# A helical minibinder against an Acari galactosyltransferase

The target was glucosylceramide beta-1,4-galactosyltransferase from Acari, the mites and ticks. Its site combined an aromatic loop with a helical surface where arginines lay among hydrophobic side chains.

Target sequence, possibly a single domain of the enzyme: MAELERVFVHVKPGGRWTPGHCVARHRVAVIVPYRDRPDHLLIFLHHMHQFLRKQELDYGIYIIEQSAGDDFNRAKLLNVGYEVSKRLHDYNCFVFHDVDLIPENDRSIYACQEHPYHLSRCLDVYGYVPSYPTIFGGVSALREDHMQKVNGFSNVFWGWGGEDDDMSVRVRYSGYKLVHANCSIGRYIALKHEIQTPSEARYRLTRRSFFRIYKDGLNSLKYRVLDIVFRKLFTHVMVDLFQHTVAEATAPKR

Starting binder, 66 residues: MSPEEKRRALLEFQREVFLGEIQKLEFDLAIKARQGLDPGDAEGRDLQAGRAETRAELAEVEAQLQ

Backbone model:
């Protein structure tokens, strides 16, 4: 980490950078759901600060770390990062980004469009074949008005899988086009990690995504921020998500 | 919209959700086969079970649309 911080002397505390002599059209929060991936985080920060600065974006990197003890909830962390980053700076675009995905092509512009946008179309681990038509996982970009209309991500996907397909349903149900990068631009390296056990509930939850859109999302989001630290290369948000119904039902929204 | 029109629109959207889920499951099974992995292992059985369950629900929705 210390060596990397010396490489990026121009990055502002909190992992922020602003073009020096103009007002950027794109003010982008990069929101990263995170737990216990220190080597991936180093690779991510090294690549992404170089990559994003070349695009002349006004950006900040947000590492949203879930506390130990509960199953990982990727989508709920993304909702937290959306709410927290909005309070900290005036962003007009939110890029939801896995820590283990690295963009290969500088022409993959990390900015929002008229419709919700899926960037990580083609992964090296799958031989760069085009993914299935409804994919929305890995890396996606949404404006604030997109997030409000879809009511953010679902909060009920604990453990691996399904939360990205739930968002795909929300986007399509809300009348948006599901826009994907083409494989010539949307090429990503997937960093190696251990195999994760799929949630047994994931298919049952996604088959019922339509019924939960307005009951389960930003409007029902409950969490506790444990700490916010402005590190050199990222804003570190540590959060408790309350997996257990009794704990979640009694926890105050902060 | 009339109550019948609302019911039909819901069923049509559910059909699209289930078709999308089947496309995902078929993609995952195809990737597994391309990698030379055993379709009978725990992952393969989970994918096939998910596909069978989703196909059954799709068939029920399609019957209601007829």
């Amino acid at each position: 980490m210390a060596e990397l911080e010396r490489v990026f002397v121009h990055v502002k505390p909190g992992g922020r950078w602003t073009p020096g002599h103009c007002v950027a059209r794109h003010r982008v929060a990069v929101i990263v759901p995170y737990r216990d991936r220190p080597d991936h985080l180093l690779i991510f920060l090294h690549h992404m600060h170089q990559f994003l600065r070349k695009q002349e974006l006004d950006y900040g990197i947000y590492i949203i770390e879930q506390s130990a003890g509960d199953d990982f909830n990727r989508a709920k962390l993304l909702n937290v990062g959306y709410e927290v980053s909005k309070r900290l700076h005036d962003y007009n675009c939110f890029v939801f980004h896995d820590v283990d995905l690295i963009p290969e092509n500088d022409r993959s512009i990390y900015a929002c469009q008229e419709h919700p946008y899926h960037l990580s179309r083609c992964l090296d681990v799958y031989g760069y074949v085009p993914s299935y038509p409804t994919i929305f996982g890995g890396v996606s970009a949404l404006r604030e008005d997109h997030m409000q209309k879809v009511n953010g991500f679902s909060n009920v996907f604990w453990g691996w899988g399904g939360e990205d397909d739930d968002m795909s349903v929300r986007v399509r149900y809300s009348g948006y086009k599901l826009v994907h990068a083409n494989c010539s631009i949307g090429r990503y390296i997937a960093l190696k990690h251990e195999i994760q056990t799929p949630s047994e509930a994931r298919y049952r939850l996604t088959r019922r995504s339509f019924f939960r859109i307005y009951k389960d999302g930003l409007n029902s989001l409950k969490y506790r921020v444990l700490d916010i630290v402005f590190r050199k290369l990222f804003t570190h948000v540590m959060v408790d998500l309350f997996q257990h119904t009794v704990a979640e039902a009694t926890a105050p929204k902060r | 919209m009339s109550p019948e029109e609302k019911r039909r629109a819901l069923l049509e959207f559910q059909r699209e959700v289930f078709l999308g889920e089947i496309q995902k499951l078929e993609f995952d099974l195809a990737i597994k086969a391309r990698q030379g992995l055993d379709p009978g292992d725990a992952e393969g059985r989970d994918l096939q079970a998910g596909r069978a369950e989703t196909r059954a629900e799709l068939a029920e929705v399609e019957a209601q649309l007829q």

Every structure and binding verdict here came from computation, not experiment.

Residues numbered up to 66 below belong to the binder, and those above 100 to the target. The binder's first helix ran from target F210 and F211, past V169 and Y203, to the loop around Y132. Its second helix presented acidic side chains to R202, R207 and R208. Each new design was compared with the working design, the best up to that point.

## 1. F27H and L47M

The design carrying F27H and L47M was predicted to bind worse than the start. Binder F27 had rested against V129, S131 and Y132 in the target loop, and the smaller, more polar histidine lost V129. M47, like the leucine, only grazed Y203. Elsewhere, Q23 left P133 and E21 gained a hydrogen bond to T206. Thinner coverage of the loop was a plausible cause.

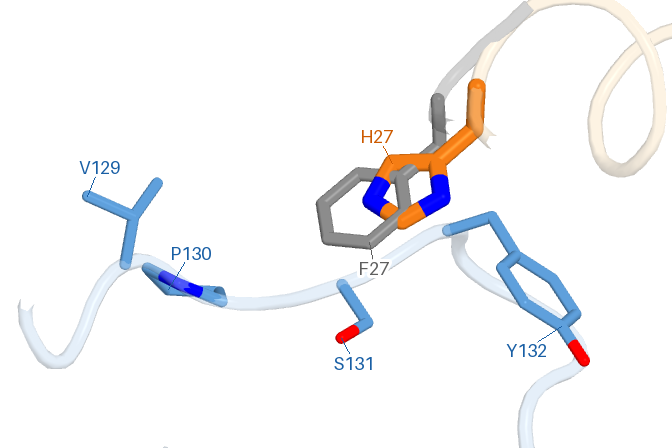
F27H beside target V129, S131 and Y132, with the old side chain gray, the new one orange and target residues blue. Here and below, any dashes link polar atoms that lie close in one sampled model; the text counts only contacts that most of the models share.

## 2. F18N and F27Y

With F18N and F27Y, predicted binding was greatly reduced. Binder F18 had lain against R207, which asparagine hardly reached, and Y27 kept S131 and Y132 but lost V129. A new hydrogen bond from Q14 to the R207 backbone apparently could not replace the lost nonpolar packing.

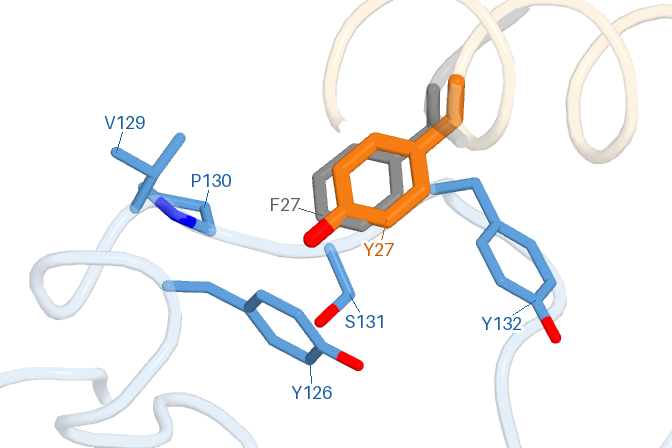
F27Y at the target loop, with Y126, V129, S131 and Y132.

## 3. E21R and F27N

Together, E21R and F27N were predicted to diminish binding sharply. Binder E21 had sat near the like-charged D165, so arginine might have seemed a natural partner, while asparagine removed the ring that covered the loop. Neither new residue could be placed reliably, however, leaving no contacts to explain the result.

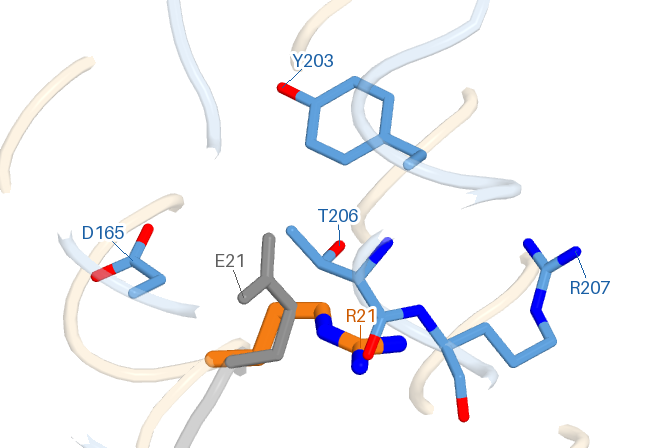
E21R among target D165, Y203, T206 and R207.

## 4. E21T and K24F

The E21T and K24F design was predicted to bind far worse. Threonine removed the acid near D165 but merely brushed T206. F24 still lay against Y132 and D165, without the salt bridge that lysine had made to the latter. Facing a carboxylate with a nonpolar ring was probably costly.

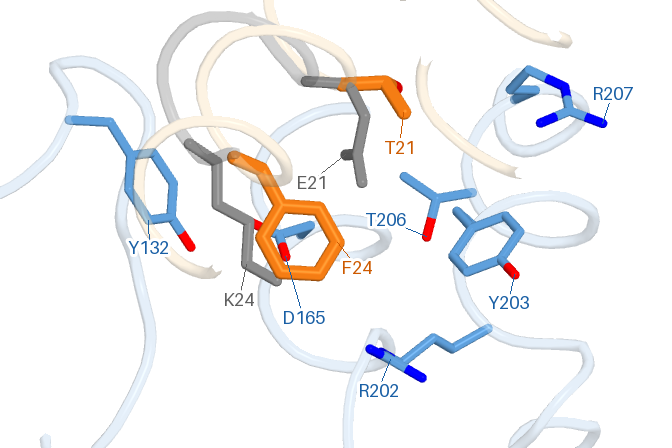
K24F and E21T with target Y132, D165, Y203 and T206.

## 5. L10S and F27W

Predicted binding was improved by L10S and F27W. Tryptophan kept S131 and Y132, traded V129 for Y126 and hydrogen-bonded to the P130 backbone, an interaction open to an indole NH but not to a phenyl ring. S10 retained F210 and lost F211, while E21 gained a hydrogen bond to T206. The larger ring seemed the likelier contributor, though the swaps were not separated. Both entered the working design.

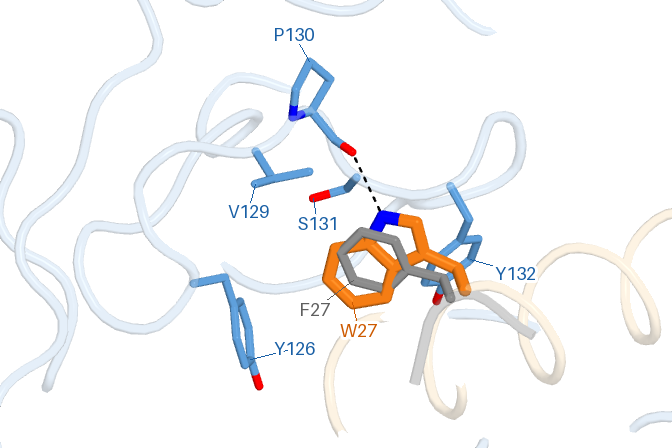
F27W alongside target Y126, P130, S131 and Y132.

## 6. F13V and D46N

Adding F13V and D46N greatly reduced predicted binding. Binder F13 had nestled among V169, R172, Y173 and F210, of which valine reached only the last two. Neutral N46 gave up the salt bridge to R202.

The effects spread: S10 left F210, and the hydrogen bonds from W27 and Q35 to the loop backbone disappeared. K24 and D28 gained hydrogen bonds to Y203, but K24 also approached the like-charged R202. Either swap could have driven the decline.

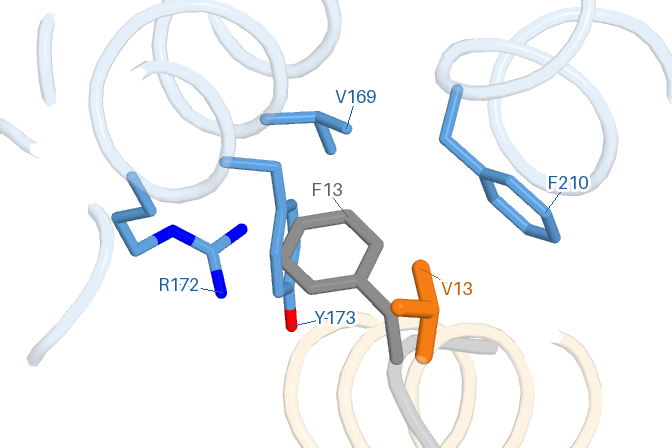
F13V amid target V169, R172, Y173 and F210.

## 7. S10T and I31G

The design with S10T and I31G was predicted to bind much worse. Threonine met F210 just as serine had, whereas glycine erased the contacts of I31 with Y126 and V129. Binder Q35 lost its hydrogen bond to V125, although E21 gained contact with Y203. Glycine was the more probable culprit, since it removed packing and also tends to destabilize helices.

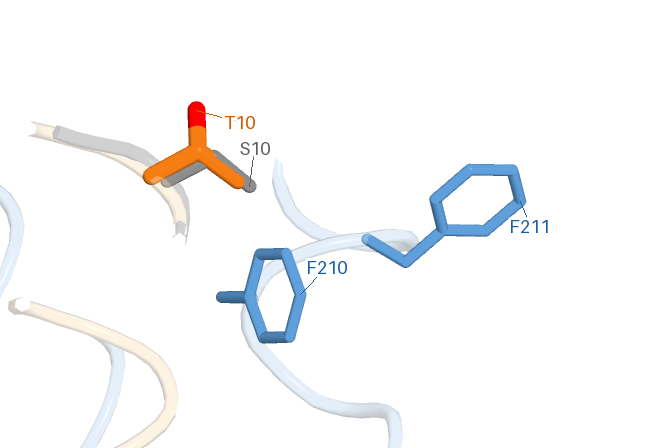
S10T near target F210 and F211.

## 8. F18L and D46E

The swaps F18L and D46E were predicted to diminish binding. Leucine still leaned on R207, and glutamate preserved the salt bridge to R202. Binder D28 and L47 picked up contacts with Y203, while Q35 lost its bond to the V125 backbone. These mixed changes offered no clear explanation.

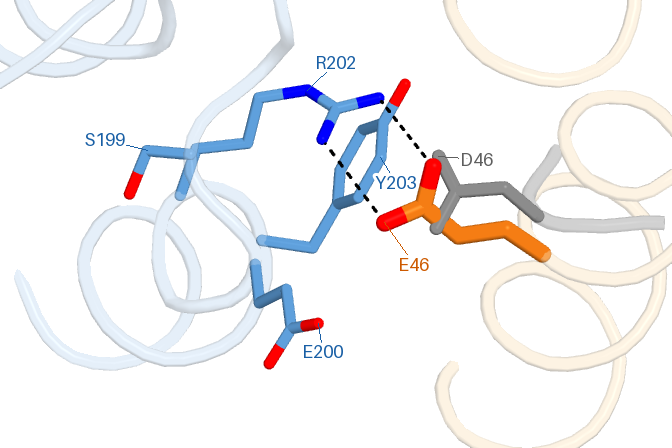
D46E with target S199, E200, R202 and Y203.

## 9. Q14Y and L47A

Predicted binding was reduced with Q14Y and L47A. Tyrosine added F210 to the F211 contact made by glutamine, and position 47 stayed at the fringe of Y203. Far along the first helix, however, W27 lost its hydrogen bond to P130. The bulkier residue may have shifted how the helix sat.

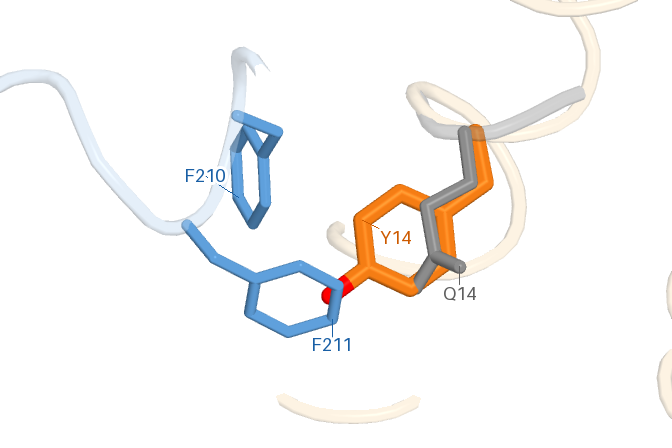
Q14Y beside target F210 and F211.

## 10. E16R and E21L

The design bearing E16R and E21L was predicted to bind better. Position 16 made only glancing contact with R172, whichever charge it carried. At position 21, leucine exchanged glutamate's hydrogen bond to T206 for packing against Y203 and R207. A tyrosine ring and an arginine's aliphatic stem can both accommodate a hydrophobic neighbor, which suggested, without proving, that L21 supplied the gain. Both swaps joined the working design.

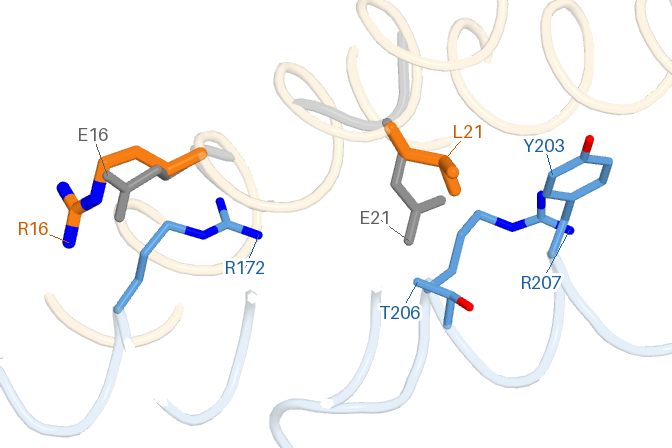
E21L and E16R with target R172, Y203, T206 and R207.

## 11. W27L and E57D

With W27L and E57D, predicted binding was sharply reduced. Tryptophan had spanned Y126, P130, S131 and Y132, but leucine held only Y132 and made no hydrogen bond. The shorter D57 kept the salt bridge to R207 and lost that to R208. Binder Q23 and I31 also lost loop contacts, and T54 its hydrogen bond to R207. Uncovering the loop probably outweighed a regained K24 salt bridge to D165 and new packing of L47 against Y203.

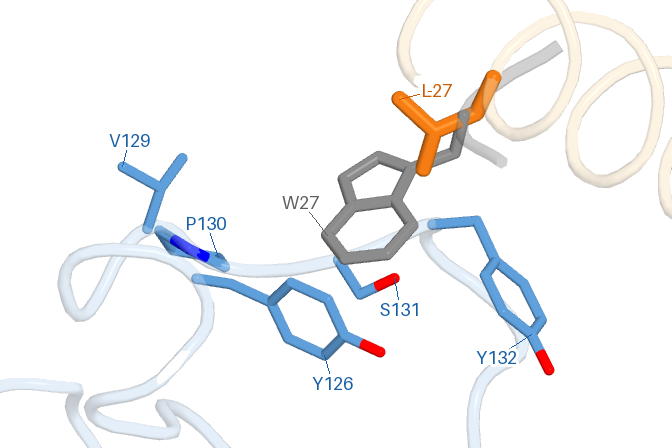
W27L at target Y126, P130, S131 and Y132.

## 12. F18L and Q23E

F18L and Q23E left predicted binding essentially unchanged, and neither was kept. Leucine maintained contact with R207, whose backbone gained a hydrogen bond from Q14. E23 only skimmed Y132 and P133, giving up glutamine's closer fit against the proline. Leucine thus appeared an adequate substitute at position 18, at least in this setting.

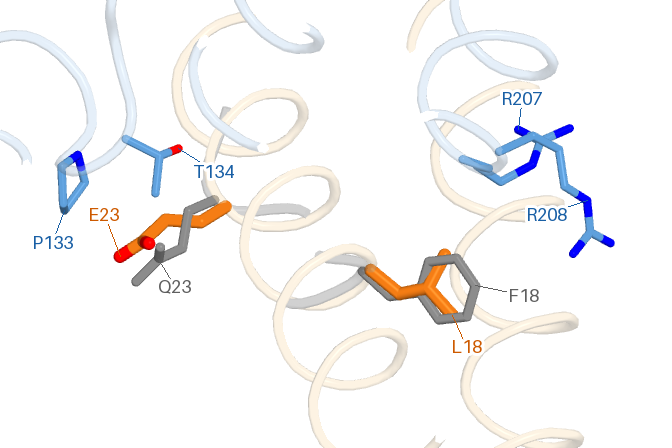
Q23E and F18L with target P133, T134, R207 and R208.

## 13. W27F and I31M

The W27F and I31M design was predicted to bind about as well as the working design, which stayed in place. Phenylalanine lost the packing and hydrogen bond at P130 but still covered Y126, S131 and Y132. Methionine took over isoleucine's contact with Y126. Aromatic coverage of the loop seemed to matter more than the hydrogen bond.

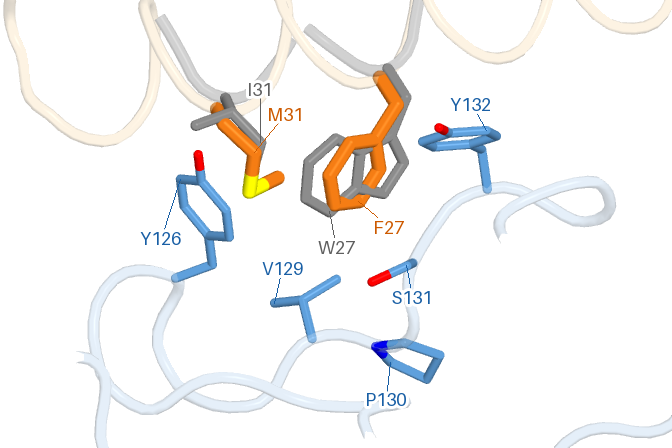
W27F and I31M beside target Y126, P130, S131 and Y132.

## 14. D28G and E57K

Predicted binding was about the same after D28G and E57K, so they were not carried forward. D28 had no lasting partner to lose. K57 still lay along R207 but forfeited the salt bridges to R207 and R208. Those pairs may have contributed little, or been offset by a K24 salt bridge to D165 and a D46 hydrogen bond to Y203, both gained here.

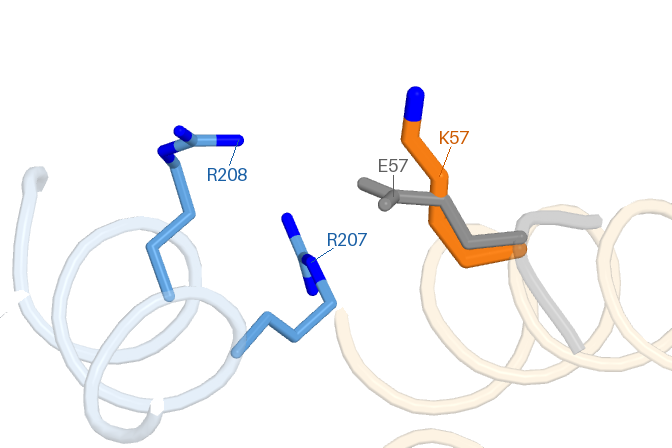
E57K next to target R207 and R208.

## 15. F18Q and K24N

The pairing of F18Q and K24N was predicted to diminish binding greatly. Glutamine lost hold of R207. N24 kept Y132 and hydrogen-bonded to T134 but no longer reached D165, while Q23 parted from P133 and W27 from Y126. The result echoed designs 2 and 4, and either swap could have been responsible.

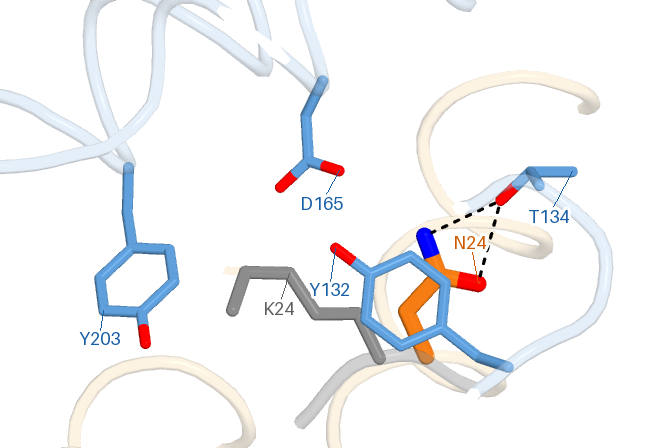
K24N among target Y132, T134, D165 and Y203.

## 16. W27F and E53D

With W27F and E53D, predicted binding was roughly unchanged, and the working design stood. Phenylalanine settled against V129, S131 and Y132, relinquishing Y126 and P130. The shorter D53 fell out of salt-bridge range of R207, suggesting that this ion pair was dispensable.

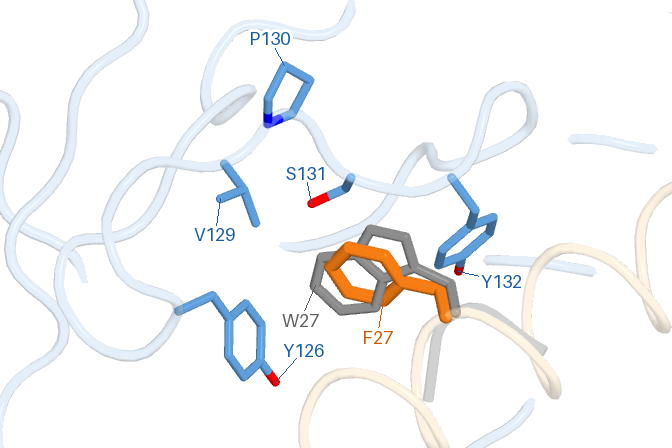
W27F with target Y126, V129, P130, S131 and Y132.

## 17. L19I and I31M

L19I and I31M made no appreciable difference to predicted binding and were not retained. Neither residue at position 19 engaged the target consistently. M31 touched V129 as well as Y126, but the added reach brought no evident benefit.

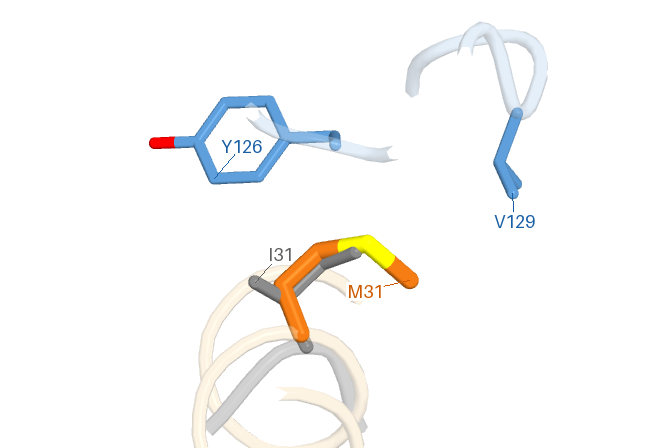
I31M against target Y126 and V129.

## The final design and what the target favored

The best design overall was design 10, carrying L10S, E16R, E21L and F27W. It was predicted to bind far better than the start, and its interface was modelled with confidence.

Final sequence: MSPEEKRRASLEFQRRVFLGLIQKLEWDLAIKARQGLDPGDAEGRDLQAGRAETRAELAEVEAQLQ

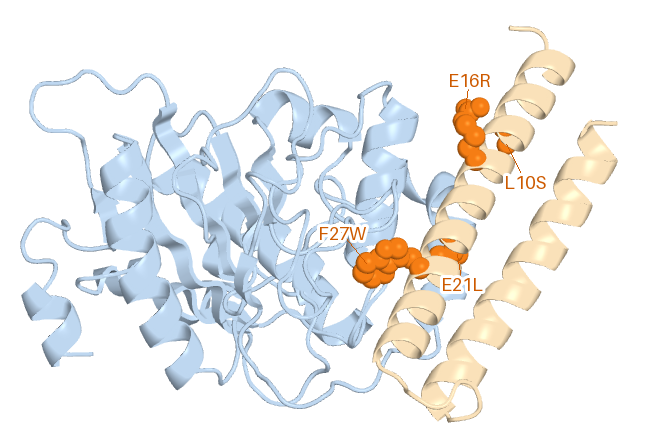
The final complex, with the target pale blue, the binder pale orange and side chains that differ from the start as orange spheres.

The predictions favored a largely hydrophobic face on the binder's first helix. Against the target's helices, this meant a large ring at position 13 among V169, R172, Y173 and F210, phenylalanine or perhaps leucine at 18 against R207, and leucine at 21 against Y203 and R207. V17 and L25 added packing but were never varied. At the loop, the preference was for tryptophan or phenylalanine at 27 and isoleucine or methionine at 31, with lysine at 24 spanning Y132 and D165.

On the second helix, aspartate at 46, facing R202, was the safest choice, whereas the salt bridges from positions 53 and 57 appeared negotiable. Because swaps came in pairs, individual preferences remained inferences. With that caution, the predictions argued against shrinking position 13, placing polar amides at 18, replacing K24, putting nonaromatic residues at 27 or stripping the side chain from 31.